The starting design is a helical minibinder of 67 residues, set against a DUF1203 domain-containing protein from Actinomycetes.

Target sequence: MTHTDTQDFALRFEPLPASLAAHATRTFVDEDGGLPLRCCLRDSRPGERVALAGVTPDGPQGAYRETGPVFLHAAGCSGPAHQGYPEDFRRRTQVFRAYNHAGVIVGGAVAPPGSGQEEVAGRLLADTDVAFLQTRNVVFGCYMLTIRREPQETPTA

Starting binder sequence: MTEEEIREFARRFIERVKEYGFPFSIEELRKIKSLSEAKRFLKEKLGEEKVPQYNGDILEYLLLENQ

A model of the two together, with the target as the first chain:
């Protein structure tokens, strides 16, 4: 599933915690579906109840940390059903922002709609100074997801 | 930012939407009260092919301001 070339790591696509919906400013029944739900990394289906919440994605403090609105399930989210880049999100142009371990933006790329998102993510994360990526929509920069290298097995401590 | 601060930013942004080159007016935006109205408005103004792009971006700001 992942479209990664010659890299030595897998990608982890991270949802937002569903518990953030407890702080929603509004909830709606989404009759038509199609809203990007960051807690399960898919678009809403017709009839689902969704929450609009202000979110500061996890990361180091600093000038590059941003708060903005996102859609989530209003209640009862089971998280992502799939491990790869969200198929429903492929139809949106994304800015990939590369953050170092101090939360400073040190790189980035724009990925158009399509199948190239994993390749972009893999190239950015191949730089070991990059700790994580965020993808964000083009015009207003609303957060979509975080991407990290898949963690290595934890050494016995 | 708190959720209140996000709402204030959305309100200010919608008031200046003309300055950002979007093809709609503040009066039109202020009439939008529901999710269905917001989706229909953006589809009609920006085109059906652009719906996925802006229903995860501009739509959140519209709905944050208009309640």
């Amino acid at each position: 599933m992942t479209h990664t070339d010659t890299q030595d790591f897998a990608l982890r696509f991270e949802p937002l915690p569903a518990s953030l919906a407890a702080h929603a400013t509004r909830t709606f029944v989404d009759e038509d579906g199609g809203l990007p739900l960051r807690c399960c990394l898919r678009d809403s289906r017709p009839g689902e109840r969704v929450a609009l919440a202000g979110v500061t994605p996890d990361g180091p403090q600093g000038a590059y940390r941003e708060t903005g609105p996102v859609f989530l399930h209003a209640a009862g989210c089971s998280g992502p059903a799939h491990q790869g880049y969200p198929e429903d999100f492929r139809r949106r142009t994304q800015v990939f922002r590369a953050y170092n371990h101090a939360g400073v933006i040190v790189g980035g790329a724009v990925a158009p709609p399509g199948s190239g998102q994993e390749e972009v993510a893999g190239r950015l994360l191949a730089d070991t100074d990059v700790a994580f990526l965020q993808t964000r929509n083009v015009v207003f920069g609303c957060y979509m997801l975080t991407i990290r290298r898949e963690p290595q097995e934890t050494p016995t401590a | 930012m708190t959720e209140e601060e996000i709402r204030e930013f959305a309100r200010r942004f919608i008031e200046r939407v003309k300055e950002y080159g979007f093809p709609f007016s503040i009066e039109e935006l202020r009439k939008i009260k529901s999710l269905s109205e917001a989706k229909r408005f953006l589809k009609e103004k920006l085109g059906e092919e652009k719906v996925p792009q802006y229903n995860g971006d501009i739509l959140e700001y519209l709905l944050l301001e208009n309640q």

All structures and changes in binding described here come from computation, not experiment. The binder leans mainly on helix 4, which runs from the target's Arg92 and Thr93, past its Val139 to Cys142 loop, to a hydrophobic strand surface formed by Leu52, Pro69 and Phe71. Helix 1 also reaches the target's Phe140, and helix 3 lies near its Phe28 and Asp30.

The first mutant is Glu60Val, in helix 4, and predicted affinity decreases. The glutamate forms a salt bridge with the target's Arg38 and rests against Leu52, Pro69, Val70 and Phe71. With valine, the binder has no reliable placement. Valine branches close to the backbone, which may suit this helical site poorly.

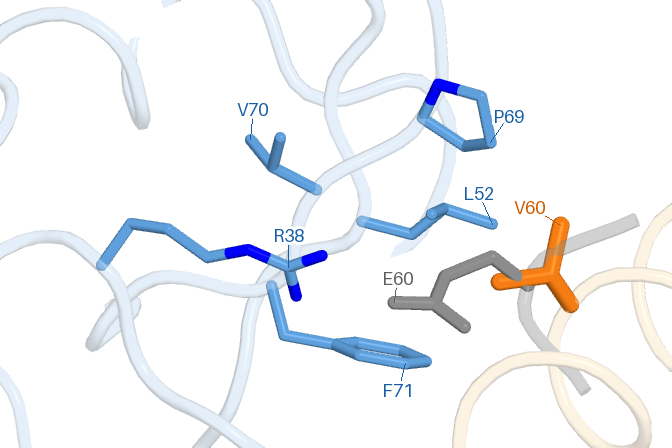
Glu60Val beside the target's Arg38, Pro69 and Phe71, with the old side chain gray, the new one orange and target residues blue. Throughout, dashed lines are the polar contacts of just the one model drawn; a bond that most other predictions lack is treated as absent in the text.

Leu35Asp, in helix 3, also lowers predicted affinity. The binder's leucine touches the target's Phe28, Asp30 and Leu35, and the mutant finds no dependable pose. A negative charge is probably unwelcome beside hydrophobic side chains and another aspartate.

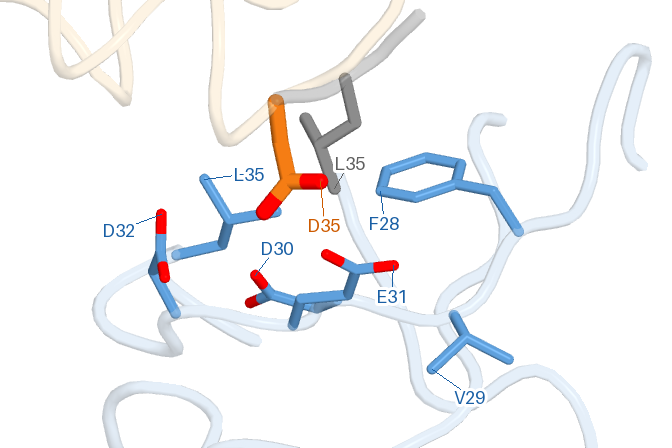
Leu35Asp with the target's Phe28, Asp30 and Leu35.

With Asn55Glu, in helix 4, predicted affinity decreases. The asparagine hydrogen-bonds to the backbone of the target's Gly34 and touches its Leu35, whereas the mutant cannot be placed with certainty. Glutamate is longer and cannot donate a side-chain hydrogen bond, which could explain the loss.

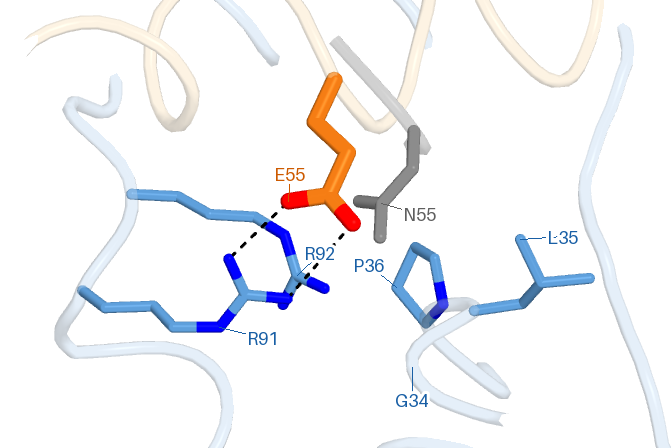
Asn55Glu near the target's Gly34 and Leu35.

Ile58Val, in helix 4, increases predicted affinity. Both side chains lie against the target's Phe140. Elsewhere, the binder's Glu60 gains a hydrogen bond to the target's Phe71 backbone, while its Met1, Leu63 and Leu64 shed some packing. Perhaps the smaller residue lets the helix settle differently. This mutant becomes the running best.

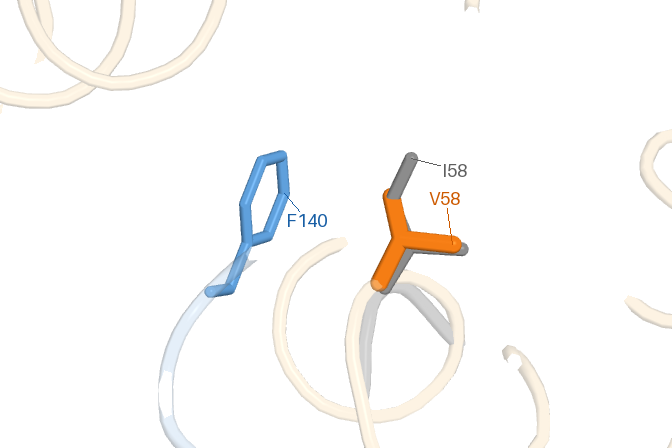
Ile58Val next to the target's Phe140.

Next come Phe9Tyr, Phe13Leu and Glu60Tyr together, and predicted affinity falls sharply. In helix 1, Phe9 has no consistent contact, but Phe13 meets the target's Phe140. No credible pose remains. Losing that aromatic pairing or crowding position 60 could each be responsible.

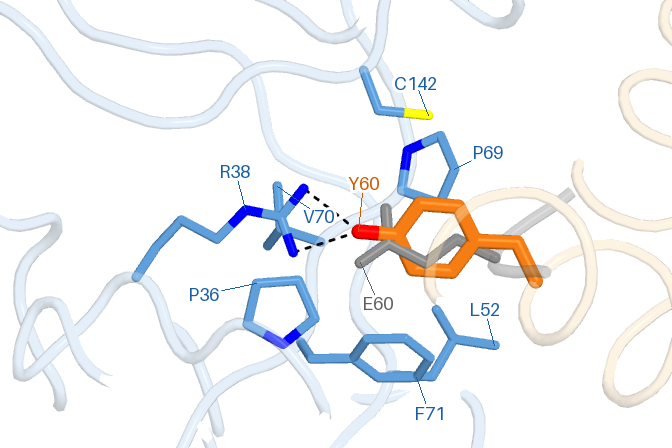
Glu60Tyr among the target's Arg38, Leu52, Pro69 and Phe71.

Pro52Gln, Asp57Met and Tyr61Trp, all in helix 4, bring a large decrease in predicted affinity. The proline sits by the target's Arg91 and Arg92, the aspartate hydrogen-bonds to its backbone from Val139 to Cys142, and the tyrosine touches its Pro69, Phe140 and Cys142. The mutant's placement is uncertain. Methionine cannot replace those polar bonds and tryptophan adds bulk, but their effects cannot be separated.

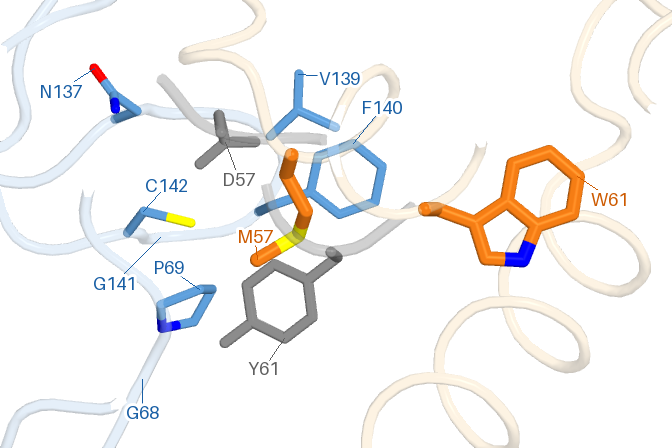
Asp57Met and Tyr61Trp by the target's Pro69 and its Val139 to Cys142 loop.

Predicted affinity drops steeply with Phe13Thr, Glu60Met and Leu63Met. Leu63, in helix 4, lies on the target's Phe28 and bonds through its backbone to Arg26. The mutations also remove the ring at binder position 13 and put a long, neutral chain at 60. With no trustworthy pose, the cause stays open.

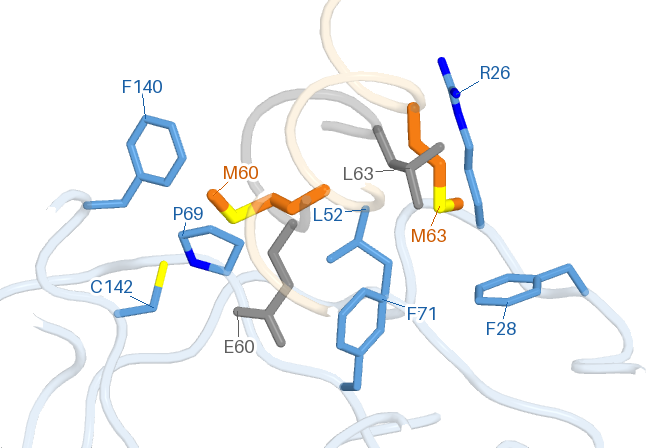
Glu60Met and Leu63Met with the target's Arg26, Phe28, Pro69 and Phe71.

For Phe9Ala, Val17Phe and Lys39Val, predicted affinity decreases greatly. The two helix 1 positions have little or no target contact before or after. Lys39, in helix 3, pairs with the target's Asp30 and hydrogen-bonds to its Gly33 backbone, while valine merely touches its Asp32. A new salt bridge from the binder's Lys43 to Asp32 apparently does not compensate, though the helix 1 mutations may also disturb the fold.

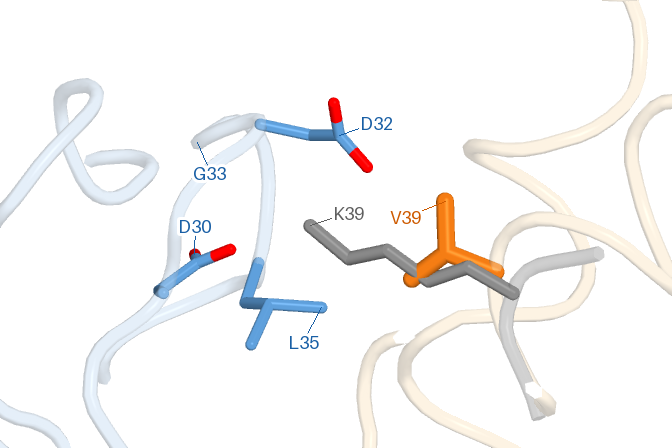
Lys39Val near the target's Asp30, Asp32 and Gly33.

Combining Phe13Ile, Lys39Arg and Glu60Ile cuts predicted affinity heavily. Arginine preserves the charge that faces the target's Asp30, yet no reliable pose emerges. The lost ring beside the target's Phe140 and the branched residue at binder position 60 are both plausible causes.

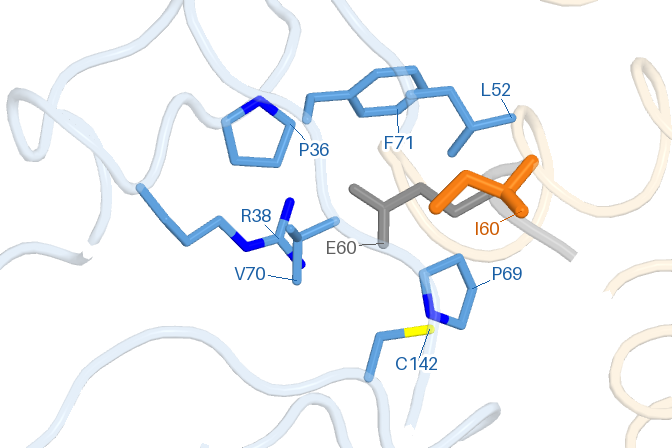
Glu60Ile beside the target's Arg38, Leu52, Pro69 and Phe71.

Leu59Tyr alone, in helix 4, produces a large decrease in predicted affinity. The leucine only grazes the target's Leu35 and Phe71, but the tyrosine mutant has no settled placement. There may be too little room for a ring and its hydroxyl.

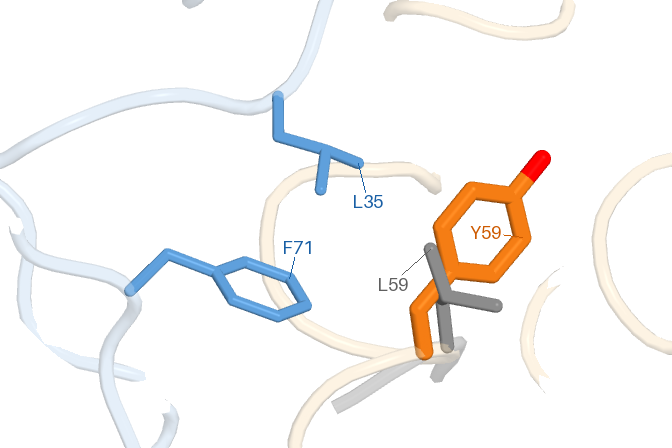
Leu59Tyr with the target's Leu35 and Phe71.

With Ala10Lys, Glu60Ala and Tyr61Phe, predicted affinity increases greatly. Position 10, in helix 1, has no lasting target contact either way. Alanine at 60 gives up the salt bridge to the target's Arg38 and touches only Pro69, and Phe61 keeps none of the tyrosine's steady contacts. Meanwhile, the binder's Met1 gains a backbone hydrogen bond to the target's Thr25 and contacts with Gly54 and Gly68, although the binder's Lys33 and Leu35 lose interactions. A small, helix-favoring residue at 60 may allow better seating, but no single mutation can take the credit. All three are carried into the running best.

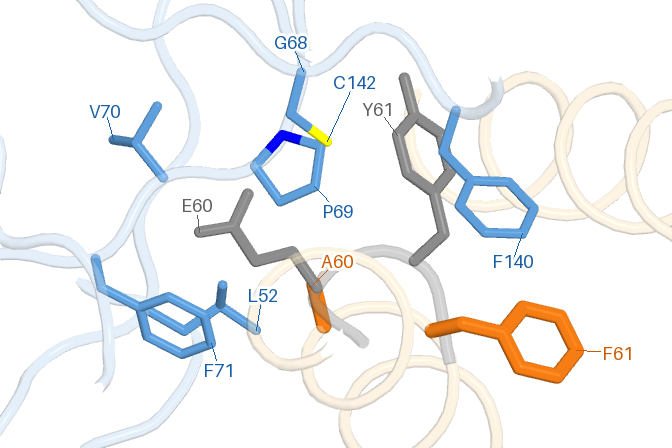
Glu60Ala and Tyr61Phe near the target's Pro69, Phe71 and Phe140.

Met1Gln, Arg12Ala and Phe13Tyr lower predicted affinity sharply. Glutamine loses the methionine's hold on the target's Thr25, Gly54, Gly68 and Pro69, and tyrosine no longer meets Phe140. Binder position 12 has no regular partner in either form. Helix 4 gains some packing, but the binder's Glu5 and Phe9 lose theirs, suggesting that helix 1 has shifted away.

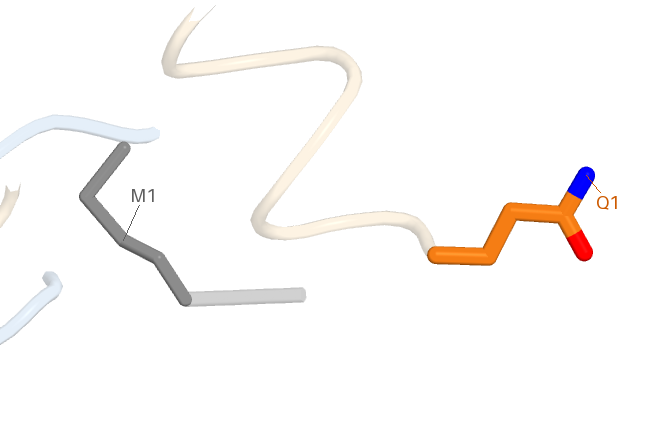
Met1Gln, with the old binder laid onto the new pose and no target residue close enough to draw.

A large decrease in predicted affinity follows Glu5Asn, Phe13Val and Leu64Val. The new helix 1 residues still touch the target's Thr67 and Phe140, respectively. In helix 4, Val64 keeps the target's Pro69 but no longer reaches Leu52. The binder's Arg16 and Phe22 lose contact with Phe140, and Arg16 approaches the target's like-charged Arg97. Thinner packing and repulsion may both contribute.

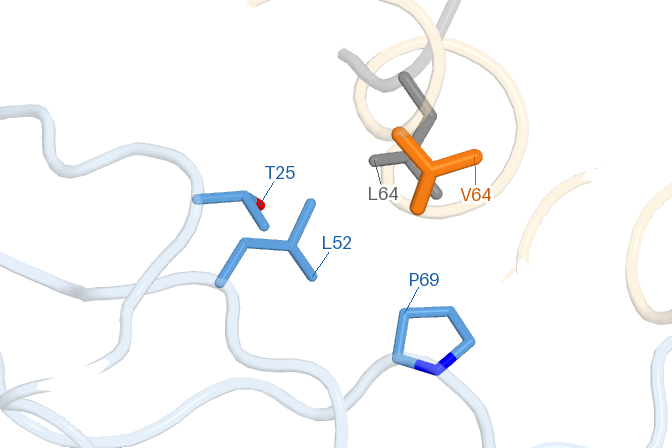
Leu64Val with the target's Thr25, Leu52 and Pro69.

Gln53Glu, Asp57Ile and Asn66Ser, all in helix 4, decrease predicted affinity. Glu53 retains the hydrogen bonds to the target's Thr93 but loses Val138. Ile57 still touches the target's Phe140 and Cys142 without the aspartate's hydrogen bond to Asn137, and Ser66 drops a faint contact with Arg26. The missing polar bond is one possible cause.

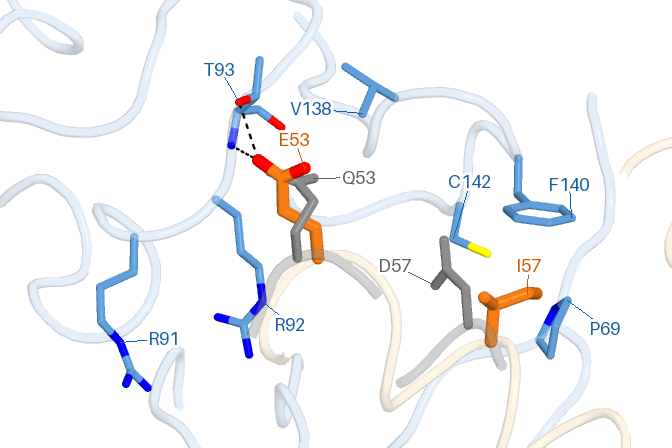
Gln53Glu and Asp57Ile by the target's Arg92, Thr93, Phe140 and Cys142.

Arg12Trp, in helix 1, decreases predicted affinity markedly. Neither side chain engages the target steadily, so local contacts do not explain it. The binder's Phe61 gains the target's Phe140, but its Met1 leaves Thr25, Gly54 and Gly68, pointing to an indirect effect on the pose.

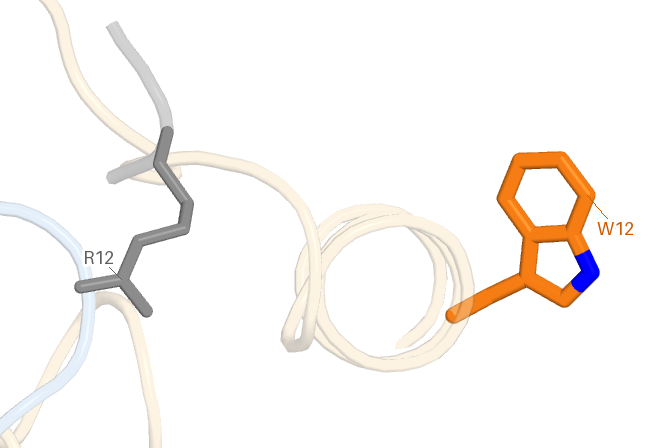
Arg12Trp, with the old binder laid onto the new pose and no target residue near enough to draw.

Pro52Glu, Leu59Ala and Leu64Phe, in helix 4, leave predicted affinity essentially unchanged. Glu52 forms a salt bridge with the target's Arg91 but also nears its Asp43. Ala59 keeps the target's Phe71 and loses Phe28 and Leu35, while Phe64 adds Thr25 to the leucine's partners. Gains and losses may cancel, and the running best stays as it is.

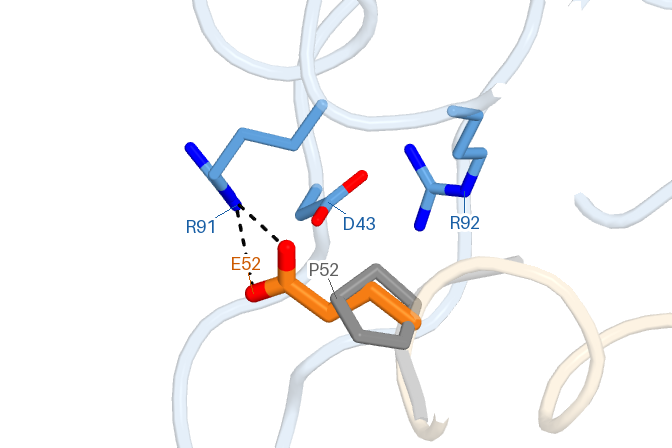
Pro52Glu with the target's Asp43, Arg91 and Arg92.

The best design overall carries Ala10Lys, Ile58Val, Glu60Ala and Tyr61Phe, and its predicted affinity is far above that of the start.

Final binder sequence: MTEEEIREFKRRFIERVKEYGFPFSIEELRKIKSLSEAKRFLKEKLGEEKVPQYNGDVLAFLLLENQ

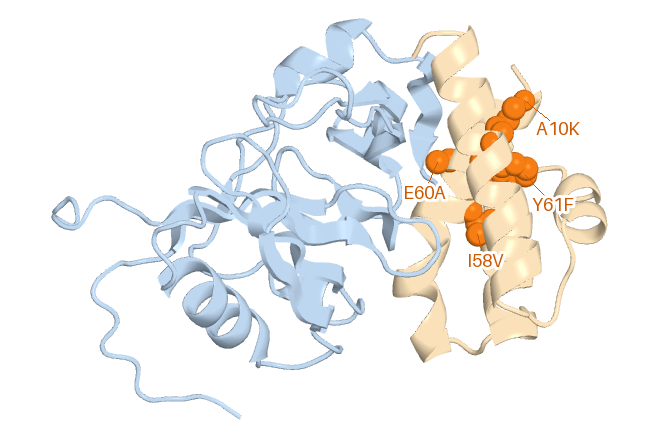
The final complex, with the target pale blue, the binder pale orange and side chains that differ from the start as orange spheres.

For this target, the predictions favor a helix laid across the hydrophobic strand surface, with the binder's Leu59, Leu63 and Leu64 covering the target's Phe28, Leu52, Pro69 and Phe71. They favor valine over isoleucine at binder position 58, and alanine at 60 alongside Lys10 and Phe61, so the Arg38 salt bridge appears dispensable. The binder's Gln53, Asn55 and Asp57 supply hydrogen bonds to the target's Thr93, Gly34 and Asn137, and its Lys39 suits the acidic loop around Asp32. Binder Phe13 and Phe22 against the target's Phe140, and Met1 by its Gly68 and Pro69, look worth keeping, though none was mutated alone. On the binder, the predictions argue against aspartate at 35, glutamate at 55, tyrosine at 59, tryptophan at 12 and valine at 60, and, less directly, against larger hydrophobic residues at 60 or replacing Phe13.